# Side-chain swaps in a nanobody against D-sedoheptulose 7-phosphate isomerase

The binder covers a mostly helical surface of bacterial D-sedoheptulose 7-phosphate isomerase, made up of aliphatic side chains, several charged residues and a neighboring proline-rich loop. It is a 125-residue nanobody (VHH). All structures and changes in binding described here come from computation, not measurement.

Target sequence: MTGVEALYPFLYAGETDLDAVLAEVRRSTAEKAAEIVALRDSLAGLHGDRLVACARRLAGSFRDGGRLFTFGNGGSSTDAQDLARLFLRPPPPARPLPAFSLPHDVAVLTALANDVGHEVVFARRLAALARPGDIAAGLSTSGGSANLLRAFDEAARLGMVTVGFAGYDGGPMAEAGTVGHLFVVPSSSVHRIQEAQATLYHVLWELTLLALDGGL

Starting binder: QVQLVESGGGVVQTGDSLMLSCTVSGHTVSSYNMGWFRQTPRKQREFVAAIHKIFGITIYGNSVKGRFTVSRDNAKNMVYLRMNSLKPEDTAVYFCAVLQYLISAKRMLETVKYWGQGTQVTVSS

Predicted structure:
Amino acid sequence: MTGVEALYPFLYAGETDLDAVLAEVRRSTAEKAAEIVALRDSLAGLHGDRLVACARRLAGSFRDGGRLFTFGNGGSSTDAQDLARLFLRPPPPARPLPAFSLPHDVAVLTALANDVGHEVVFARRLAALARPGDIAAGLSTSGGSANLLRAFDEAARLGMVTVGFAGYDGGPMAEAGTVGHLFVVPSSSVHRIQEAQATLYHVLWELTLLALDGGL
Amino acid sequence: QVQLVESGGGVVQTGDSLMLSCTVSGHTVSSYNMGWFRQTPRKQREFVAAIHKIFGITIYGNSVKGRFTVSRDNAKNMVYLRMNSLKPEDTAVYFCAVLQYLISAKRMLETVKYWGQGTQVTVSS
């Protein structure tokens, strides 16, 4: 069911009042906008100091030649790709930083899952590619994905900086000792979680650049 | 489109305080990183202060750090610059600006997307 279907009942019920349909669209849009603003305000209060601390740590890693590896499942794999792209191909005049999204190719994920088991696909990639001082950034809406938890275990073992994004109450990621910088969006809406996570990692990117320039 | 209108400029004496306001229309102030710049007749436009759109993070130019404060009021859709301990060298046209993102003070001019109209501040000796 989509928001478009919520609009159509007015039209289908033989009510041809376009003004009533438009008023409902405006009301629903205003309610959604207010929720986004409220969530953003709570994130600033909840995560501001953590974002600064994380950004300083990331800047240190990049300064020492570290690289960013991002990962996530489903829609969070798209967010992982966008996060890596933001660092690697930023808007000018920002300097690019080395960043790579772990597997964004569905065929590769399927082959690895069949050969080594789904739970270890990200962990195996980090073991092969990453070095101490590199950065592991995992995104999850649930906070409970087994392959992310295994990836963070491996990242910690390798001496990587670990950054996590989760929703709801953080799930198992919040209870693991392996996610050094964790940002939990306290929402039960997958869409709202993903929007808020995008806000958080854009701010993290901005602050990382500022820290590299000596301004944080 | 975004429009920025500065107000609060005027003539003051050395040591005085003054508060500039920037009214943001066409969008909410919480959607933008906001900054203040100033320009004197004999110099390039100089970065003064900036504030992050969400996280209250502020950056100041070296010449004003400790004397000027940038803030915003999301309910009134305004950005402020409180200028304390004013000096004759603070005499300039002050511009509000929308910034693409925050960067070091030296490079902040490179991130400006939109400029305000400017307001004159004159500090007499």
């Amino acid at each position: 069911m989509t928001g478009v279907e919520a609009l159509y009942p007015f039209l289908y019920a033989g009510e041809t009042d376009l003004d009533a349909v438009l008023a409902e669209v405006r009301r629903s849009t205003a309610e959604k906008a207010a929720e986004i603003v409220a969530l953003r305000d709570s994130l600033a209060g909840l995560h501001g100091d953590r974002l600064v601390a994380c950004a300083r740590r990331l800047a240190g890693s990049f300064r020492d030649g570290g690289r960013l590896f991002t990962f996530g499942n489903g829609g969070s794999s798209t967010d992982a790709q966008d996060l890596a792209r933001l660092f690697l191909r930023p808007p000018p005049p920002a300097r690019p930083l080395p960043a790579f999204s772990l597997p964004h190719d569905v065929a590769v994920l399927t082959a690895l899952a069949n050969d080594v088991g789904h739970e270890v696909v990200f962990a195996r990639r980090l073991a092969a590619l990453a070095r101490p001082g590199d950065i592991a950034a995992g995104l999850s809406t649930s906070g409970g994905s087994a392959n992310l938890l295994r990836a963070f275990d491996e990242a910690a073992r390798l001496g990587m900086v670990t950054v996590g994004f989760a929703g709801y109450d953080g799930g198992p990621m919040a209870e693991a000792g392996t996610v050094g910088h964790l940002f939990v969006v306290p929402s039960s809406s997958v869409h709202r979680i993903q929007e808020a996570q995008a806000t958080l990692y854009h701010v993290l990117w901005e602050l990382t650049l500022l820290a590299l320039d000596g301004g944080l | 489109q975004v429009q920025l209108v500065e107000s609060g400029g005027g003539v003051v004496q050395t040591g005085d305080s003054l508060m500039l306001s920037c009214t943001v229309s066409g969008h909410t102030v919480s959607s933008y990183n906001m900054g203040w710049f100033r320009q004197t007749p004999r110099k390039q436009r100089e970065f003064v202060a900036a504030i992050h759109k969400i996280f209250g993070i502020t950056i100041y130019g070296n010449s004003v750090k400790g004397r000027f404060t940038v803030s915003r009021d999301n309910a009134k859709n305004m950005v402020y610059l409180r200028m304390n301990s004013l000096k004759p060298e603070d005499t300039a046209v002050y511009f509000c600006a929308v910034l693409q993102y925050l960067i070091s003070a030296k490079r902040m001019l490179e991130t400006v997307k939109y400029w305000g109209q400017g307001t004159q501040v004159t500090v007499s000796s």

Numbering runs sequentially along each chain and follows no antibody scheme. Initially, the binder's CDR1 hydrogen-bonds to target R40 and E206, CDR2 lies against the helices, and CDR3 spans the loop at target P91–A94 and the helix bearing target W205 and D213. Each step modifies the parent, meaning the best design so far, and is judged against it. All swaps are in the binder.

## Step 1: I54→Q

Binder I54, in CDR2, rests against target R40. The binder with I54→Q is predicted to be a far weaker hit than the parent. No reliable pose emerges, so the glutamine's contacts are unknown. A polar amide may be a poor substitute for a hydrocarbon that can lie along the arginine's aliphatic stem. The swap is dropped.

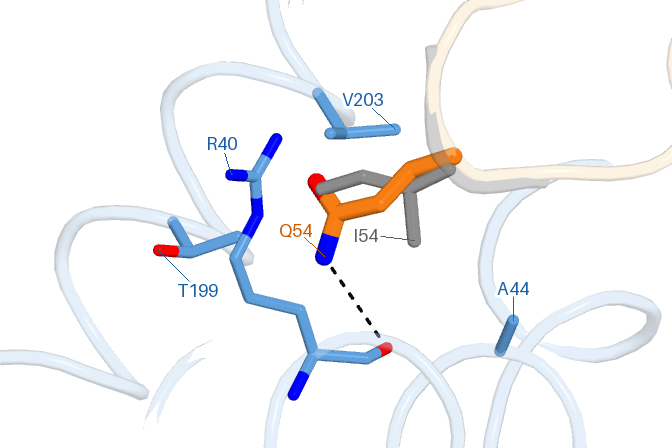
The I54→Q swap, with the old side chain in gray, the new one in orange, and target R40, A44, T199 and V203 in blue. Here and below, any dashes link polar atoms that lie close in one sampled model; some don't hold up in repeat predictions, and the text doesn't count them.

## Step 2: K106→R

Binder K106, in CDR3, has no persistent partner on the target. For this binder, K106→R is predicted to be roughly binding-neutral. The arginine forms a salt bridge with target D213, and binder Y101 gains packing against target P91. A surface ion pair may recover little more than it costs in lost hydration and mobility. The parent keeps K106.

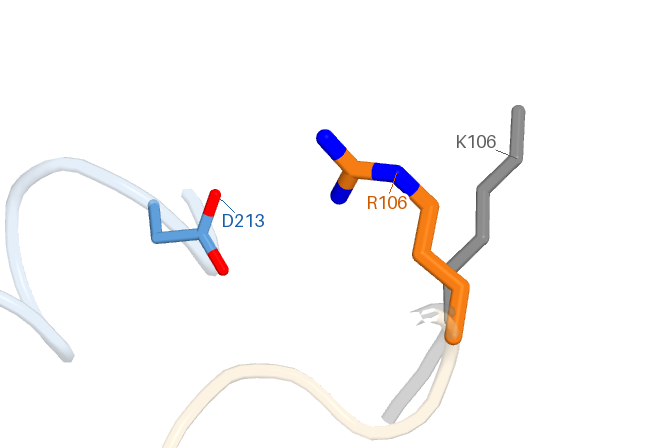
The K106→R swap beside target D213.

## Step 3: I54→L

Leucine replaces its isomer, binder I54, which contacts target R40. Computed affinity after I54→L stands about level with that of the parent. The leucine also meets target R40, while binder Y101 picks up packing with target P91. Read alongside the glutamine result, this suggests that nonpolar character matters more here than where the chain branches. The parent is unchanged.

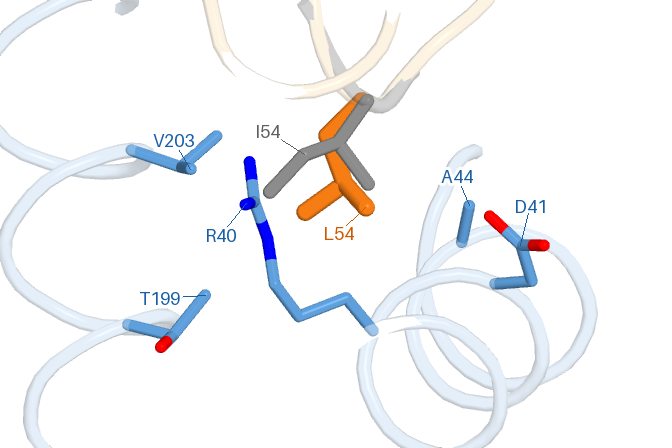
The I54→L swap with target R40, D41, A44, T199 and V203.

## Step 4: S31→D

Binder S31, in CDR1, only grazes target R40. Applied to the parent, S31→D is essentially neutral for predicted binding. The aspartate remains at the fringe of target R40 and forms no salt bridge, which may be why the complementary charge brings no benefit. Elsewhere, binder Y101 gains packing with target P91, and binder H52 loses it with target V203. S31 stays.

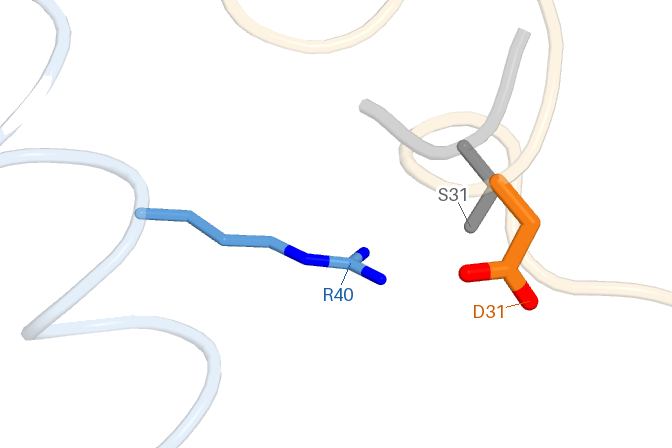
The S31→D swap near target R40.

## Step 5: F55→W

Binder F55, in CDR2, sits against a nonpolar patch formed by target A44, G48, L51 and V203. The F55→W variant is modelled to bind the target far less tightly than the parent does. It cannot be placed with confidence. One plausible reason is that the larger indole does not fit against these closely packed helices. The swap is discarded.

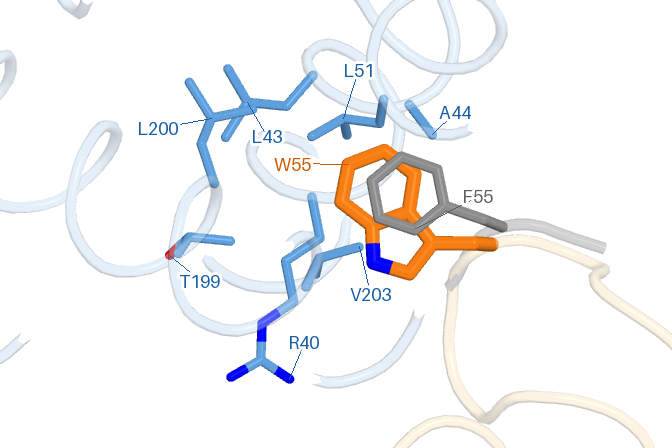
The F55→W swap among target R40, L43, A44, L51, T199, L200 and V203.

## Step 6: F55→Y

Tyrosine adds a hydroxyl to binder F55, the ring that contacts target A44, G48, L51 and V203. Carrying F55→Y, the nanobody is expected to be a much weaker binder than the parent. Its pose is uncertain. The hydroxyl lengthens a rigid side chain and needs a hydrogen-bond partner, and either property could be costly on this patch. The parent stands.

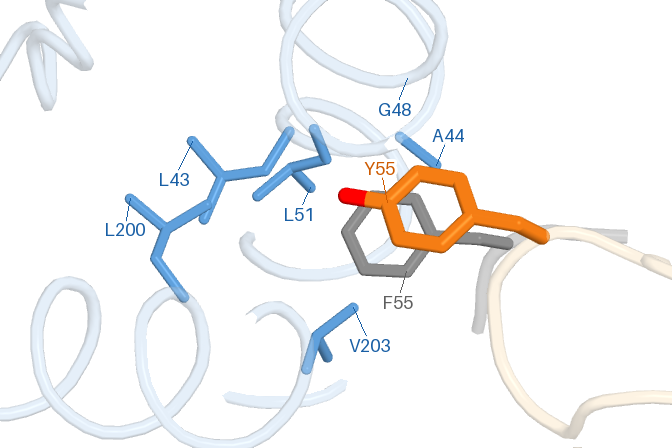
The F55→Y swap among target L43, A44, G48, L51, L200 and V203.

## Step 7: S104→W

Binder S104, in CDR3, lies against target D213. For this binder, S104→W is computed to leave binding about the same. The pose shifts, with the tryptophan meeting target P92 and P93. Binder F55 gains target L43, T199 and L200 but leaves G48, and binder N33 and H52 lose their hydrogen bonds to target E206. New nonpolar packing may simply offset the lost polar contacts. The swap is not retained.

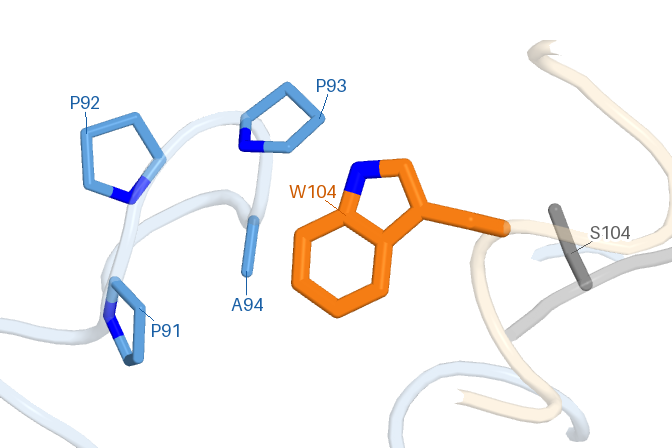
The S104→W swap with target P91, P92, P93 and A94, the old binder superimposed on the new pose.

## Step 8: I57→V

Binder I57, in CDR2, touches target L207. Predicted affinity after I57→V stands below that of the parent. The variant yields no dependable pose. Valine is shorter by a methylene, so it may reach the target leucine less well despite being similarly hydrophobic. I57 is kept.

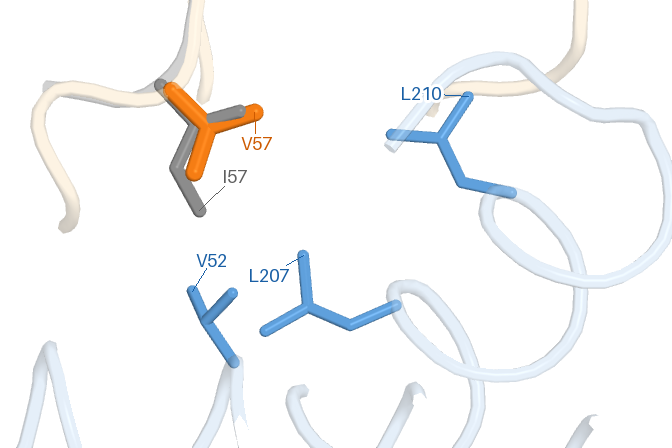
The I57→V swap with target V52, L207 and L210.

## Step 9: I54→R

Arginine takes the place of binder I54, a packing partner of target R40. Applied to the parent, I54→R strongly disfavors binding in the prediction. No trustworthy arrangement of the complex results. Repulsion from target R40 is possible, but uncharged glutamine also fares badly while leucine is tolerated, so loss of hydrophobic character is the simpler inference. The swap is dropped.

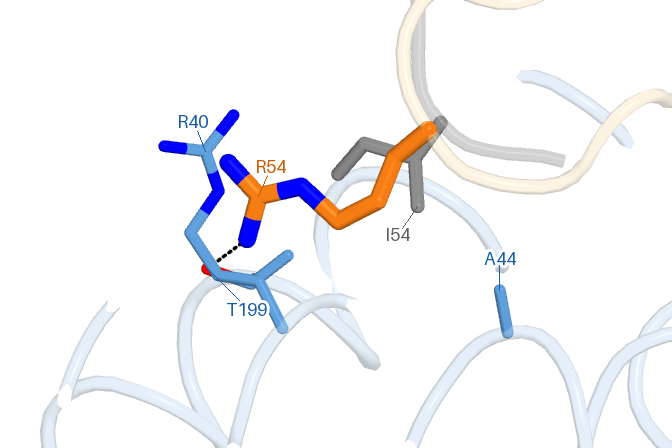
The I54→R swap with target R40, A44 and T199.

## Step 10: F55→I

A branched aliphatic chain replaces the ring of binder F55, which covers target A44, G48, L51 and V203. The complex with the F55→I variant is predicted to be far tighter than that with the parent. The isoleucine retains target A44 and V203, gives up G48 and L51, and reaches L207. Given the tryptophan and tyrosine results, the patch seems to accommodate a compact hydrocarbon better than an aromatic ring. This variant becomes the parent.

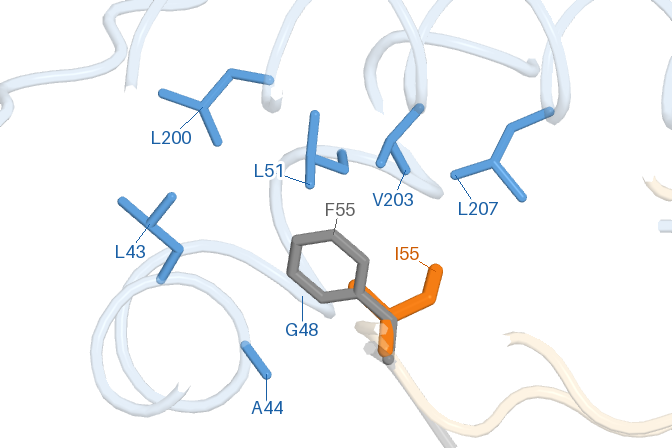
The F55→I swap among target L43, A44, G48, L51, L200, V203 and L207.

## Step 11: Y101→L

Binder Y101, in CDR3, hydrogen-bonds to the backbone of target P91, P92 and A94, and lies against target P91, P93, A94, W205 and E206. Carrying Y101→L, the binder is expected to hold the target about as well as the parent does. The leucine keeps contact with target A94, W205 and E206, and binder S104 gains a backbone hydrogen bond to target D213. Either the tyrosine's hydrogen bonds contribute little overall, or the new bond compensates. Y101 remains.

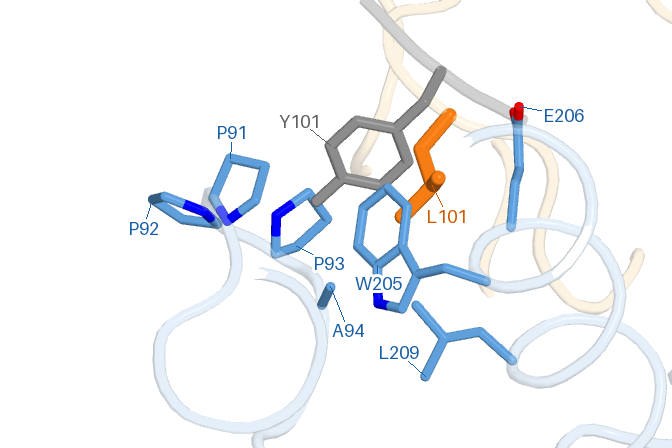
The Y101→L swap with target P91–A94, W205, E206 and L209.

## Step 12: I55→Q

Binder I55 contacts target A44, V203 and L207. The binder with I55→Q is computed to be a much weaker hit than the parent. Its placement is unresolved. Avoiding a ring is apparently not enough at this position, probably because an amide gives up favorable contact with water when pressed against aliphatic residues. The parent keeps I55.

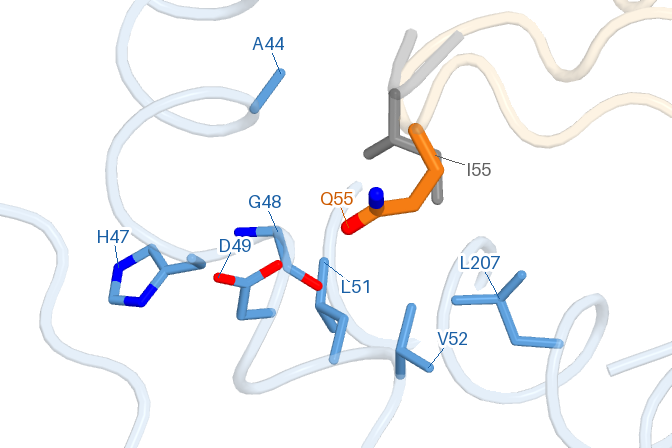
The I55→Q swap with target A44, H47, G48, D49, L51, V52 and L207.

## Step 13: R107→L

Binder R107, in CDR3, leans on target P93 and hydrogen-bonds to its backbone. For this binder, R107→L is predicted to help binding. The leucine preserves the packing without the hydrogen bond, and binder I103 now engages target P93, A94 and W205. Binder Y101 loses its hydrogen bonds to target P91 and A94, along with its packing against A94. The benefit may therefore be indirect, with CDR3 settling into a more hydrophobic fit around the proline-rich loop. The swap is carried forward.

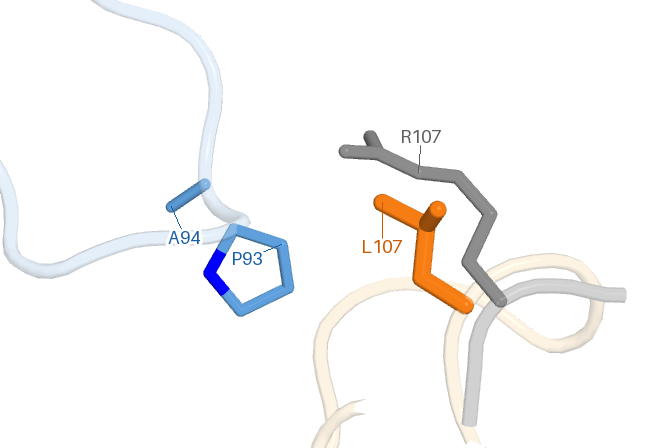
The R107→L swap beside target P93 and A94.

## Step 14: H52→D, I57→L and K106→E

In the current parent, binder H52 of CDR2 touches target V203 and hydrogen-bonds to target E206. Binder I57 meets target L207, and binder K106 now forms a salt bridge with target D213. Modelled affinity after H52→D, I57→L and K106→E stands below that of the parent.

The aspartate puts a negative charge close to target E206, the leucine contacts target L216 instead of L207, and the glutamate has no stable partner. Binder Y101 gains hydrogen bonds to the target loop's backbone, but binder I55 loses target V203, and binder I103 loses target W205 and E206. Acidic side chains facing an acidic helix are a likely liability, although no swap is isolated here. None is kept.

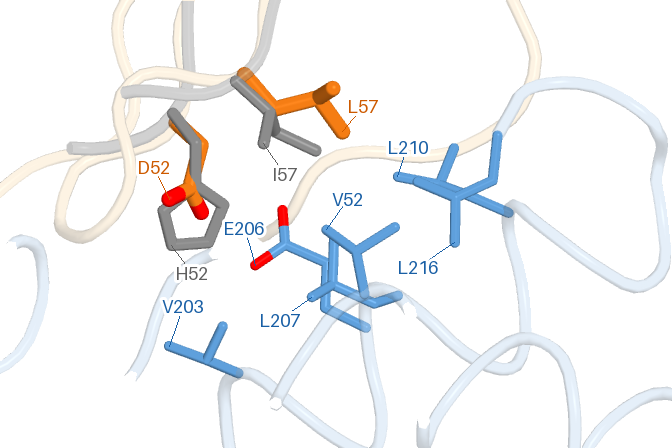
The I57→L and H52→D swaps with target V52, V203, E206, L207, L210 and L216.

## Step 15: K53→W, I54→L and Y101→W

Binder K53, in CDR2, holds its positive charge near target R40. Binder I54 contacts target R40 and V203, and binder Y101 contacts target P91 and W205. Applied together to the parent, K53→W, I54→L and Y101→W are predicted to favor binding.

Binder W53 lies against target R40 and T199, binder L54 moves to target A44, and binder W101 keeps the tyrosine's partners. Binder N33 gains a hydrogen bond to target E206, while binder I55 loses target V203. Exchanging a like-charge encounter for aromatic packing is a plausible contribution, and I54→L alone is neutral in an earlier parent, but the gain can be assigned only to the set. All three swaps enter the parent.

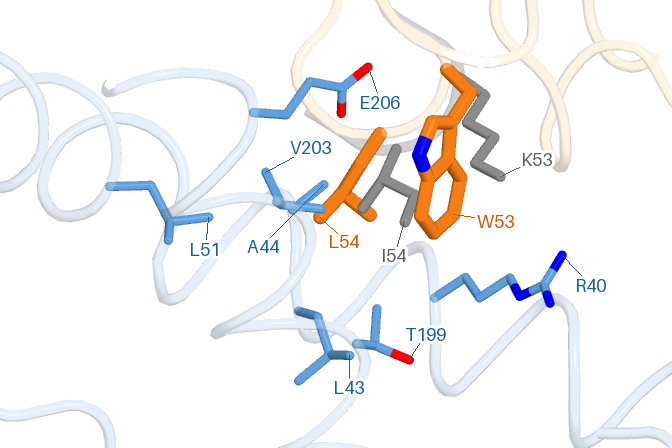
The I54→L and K53→W swaps with target R40, L43, A44, L51, T199, V203 and E206.

## Step 16: L54→F, I55→Q and W101→I

Binder L54 touches target A44, binder I55 touches target G48 and L207, and binder W101 touches target P91 and W205. Carrying L54→F, I55→Q and W101→I, the nanobody is expected to be a far weaker binder than the parent.

The phenylalanine spreads over target L43, A44, L51, T199 and V203. The glutamine meets target G48 and hydrogen-bonds to target D49, and the new isoleucine retains only target W205. Binder I57 gains target L216, and binder I103 loses target E206. These contacts do not readily explain so large a loss. I55→Q is a suspect because it is strongly unfavorable alone in step 12, but the other swaps may contribute. The set is discarded.

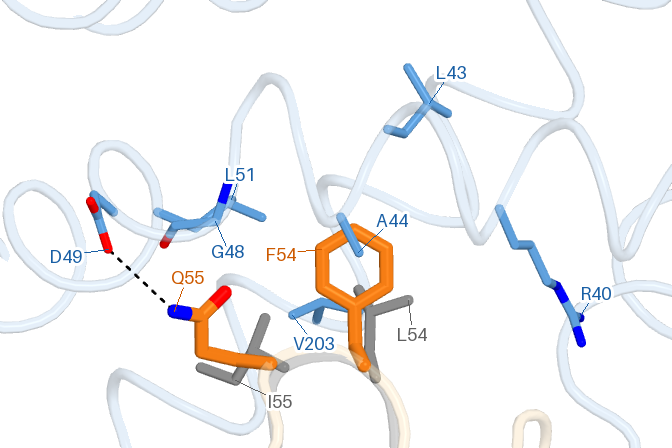
The L54→F and I55→Q swaps with target R40, L43, A44, G48, D49, L51 and V203.

## The resulting design

The best design overall comes from step 15 and carries K53→W, I54→L, F55→I, Y101→W and R107→L. It is predicted to bind far better than the starting nanobody, and its interface is modelled with confidence.

Final binder: QVQLVESGGGVVQTGDSLMLSCTVSGHTVSSYNMGWFRQTPRKQREFVAAIHWLIGITIYGNSVKGRFTVSRDNAKNMVYLRMNSLKPEDTAVYFCAVLQWLISAKLMLETVKYWGQGTQVTVSS

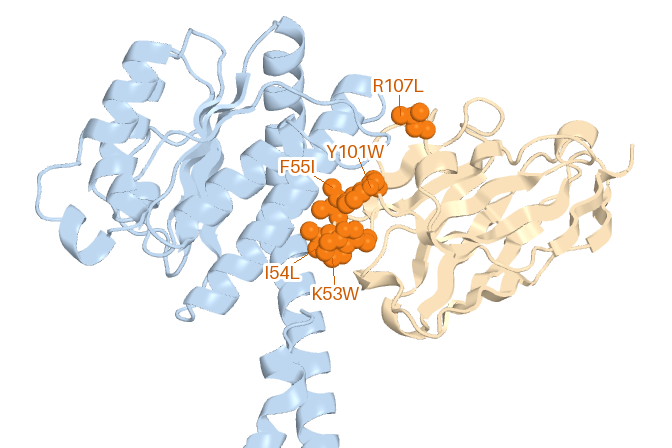
The whole final complex, with the target in pale blue, the binder in pale orange and the side chains that differ from the start as orange spheres.

## What the predictions favor on this target

On the helical face, the predictions favor a hydrophobic CDR2. The clearest preference is at binder position 55, where isoleucine far outperforms phenylalanine and finally rests against target G48 and L207. Binder position 54 accepts isoleucine or leucine, and position 57 does better with isoleucine than valine. Binder I59 covers target L210, and binder W53 covers target R40 and T199, though the tryptophan is supported only as part of a combination.

At the proline-rich loop, nonpolar packing appears to count for more than hydrogen bonds to the backbone. Leucine is preferred to arginine at binder position 107, binder I103 bridges the loop and the adjoining helix, and binder position 101 accommodates tyrosine, leucine or, in combination, tryptophan against target W205. Hydrogen bonds complete the modelled interface, including those from binder S31 to target R40, binder N33 and H52 to target E206, and binder S104 to target D213.

The predictions argue against polar or charged side chains at binder position 54, against aromatic rings or glutamine at 55, and against shortening 57. More tentatively, they disfavor acidic residues facing target E206 and D213 and positive charge beside target R40. Extra contacts alone, whether a salt bridge or a large ring's packing, do not reliably raise predicted affinity.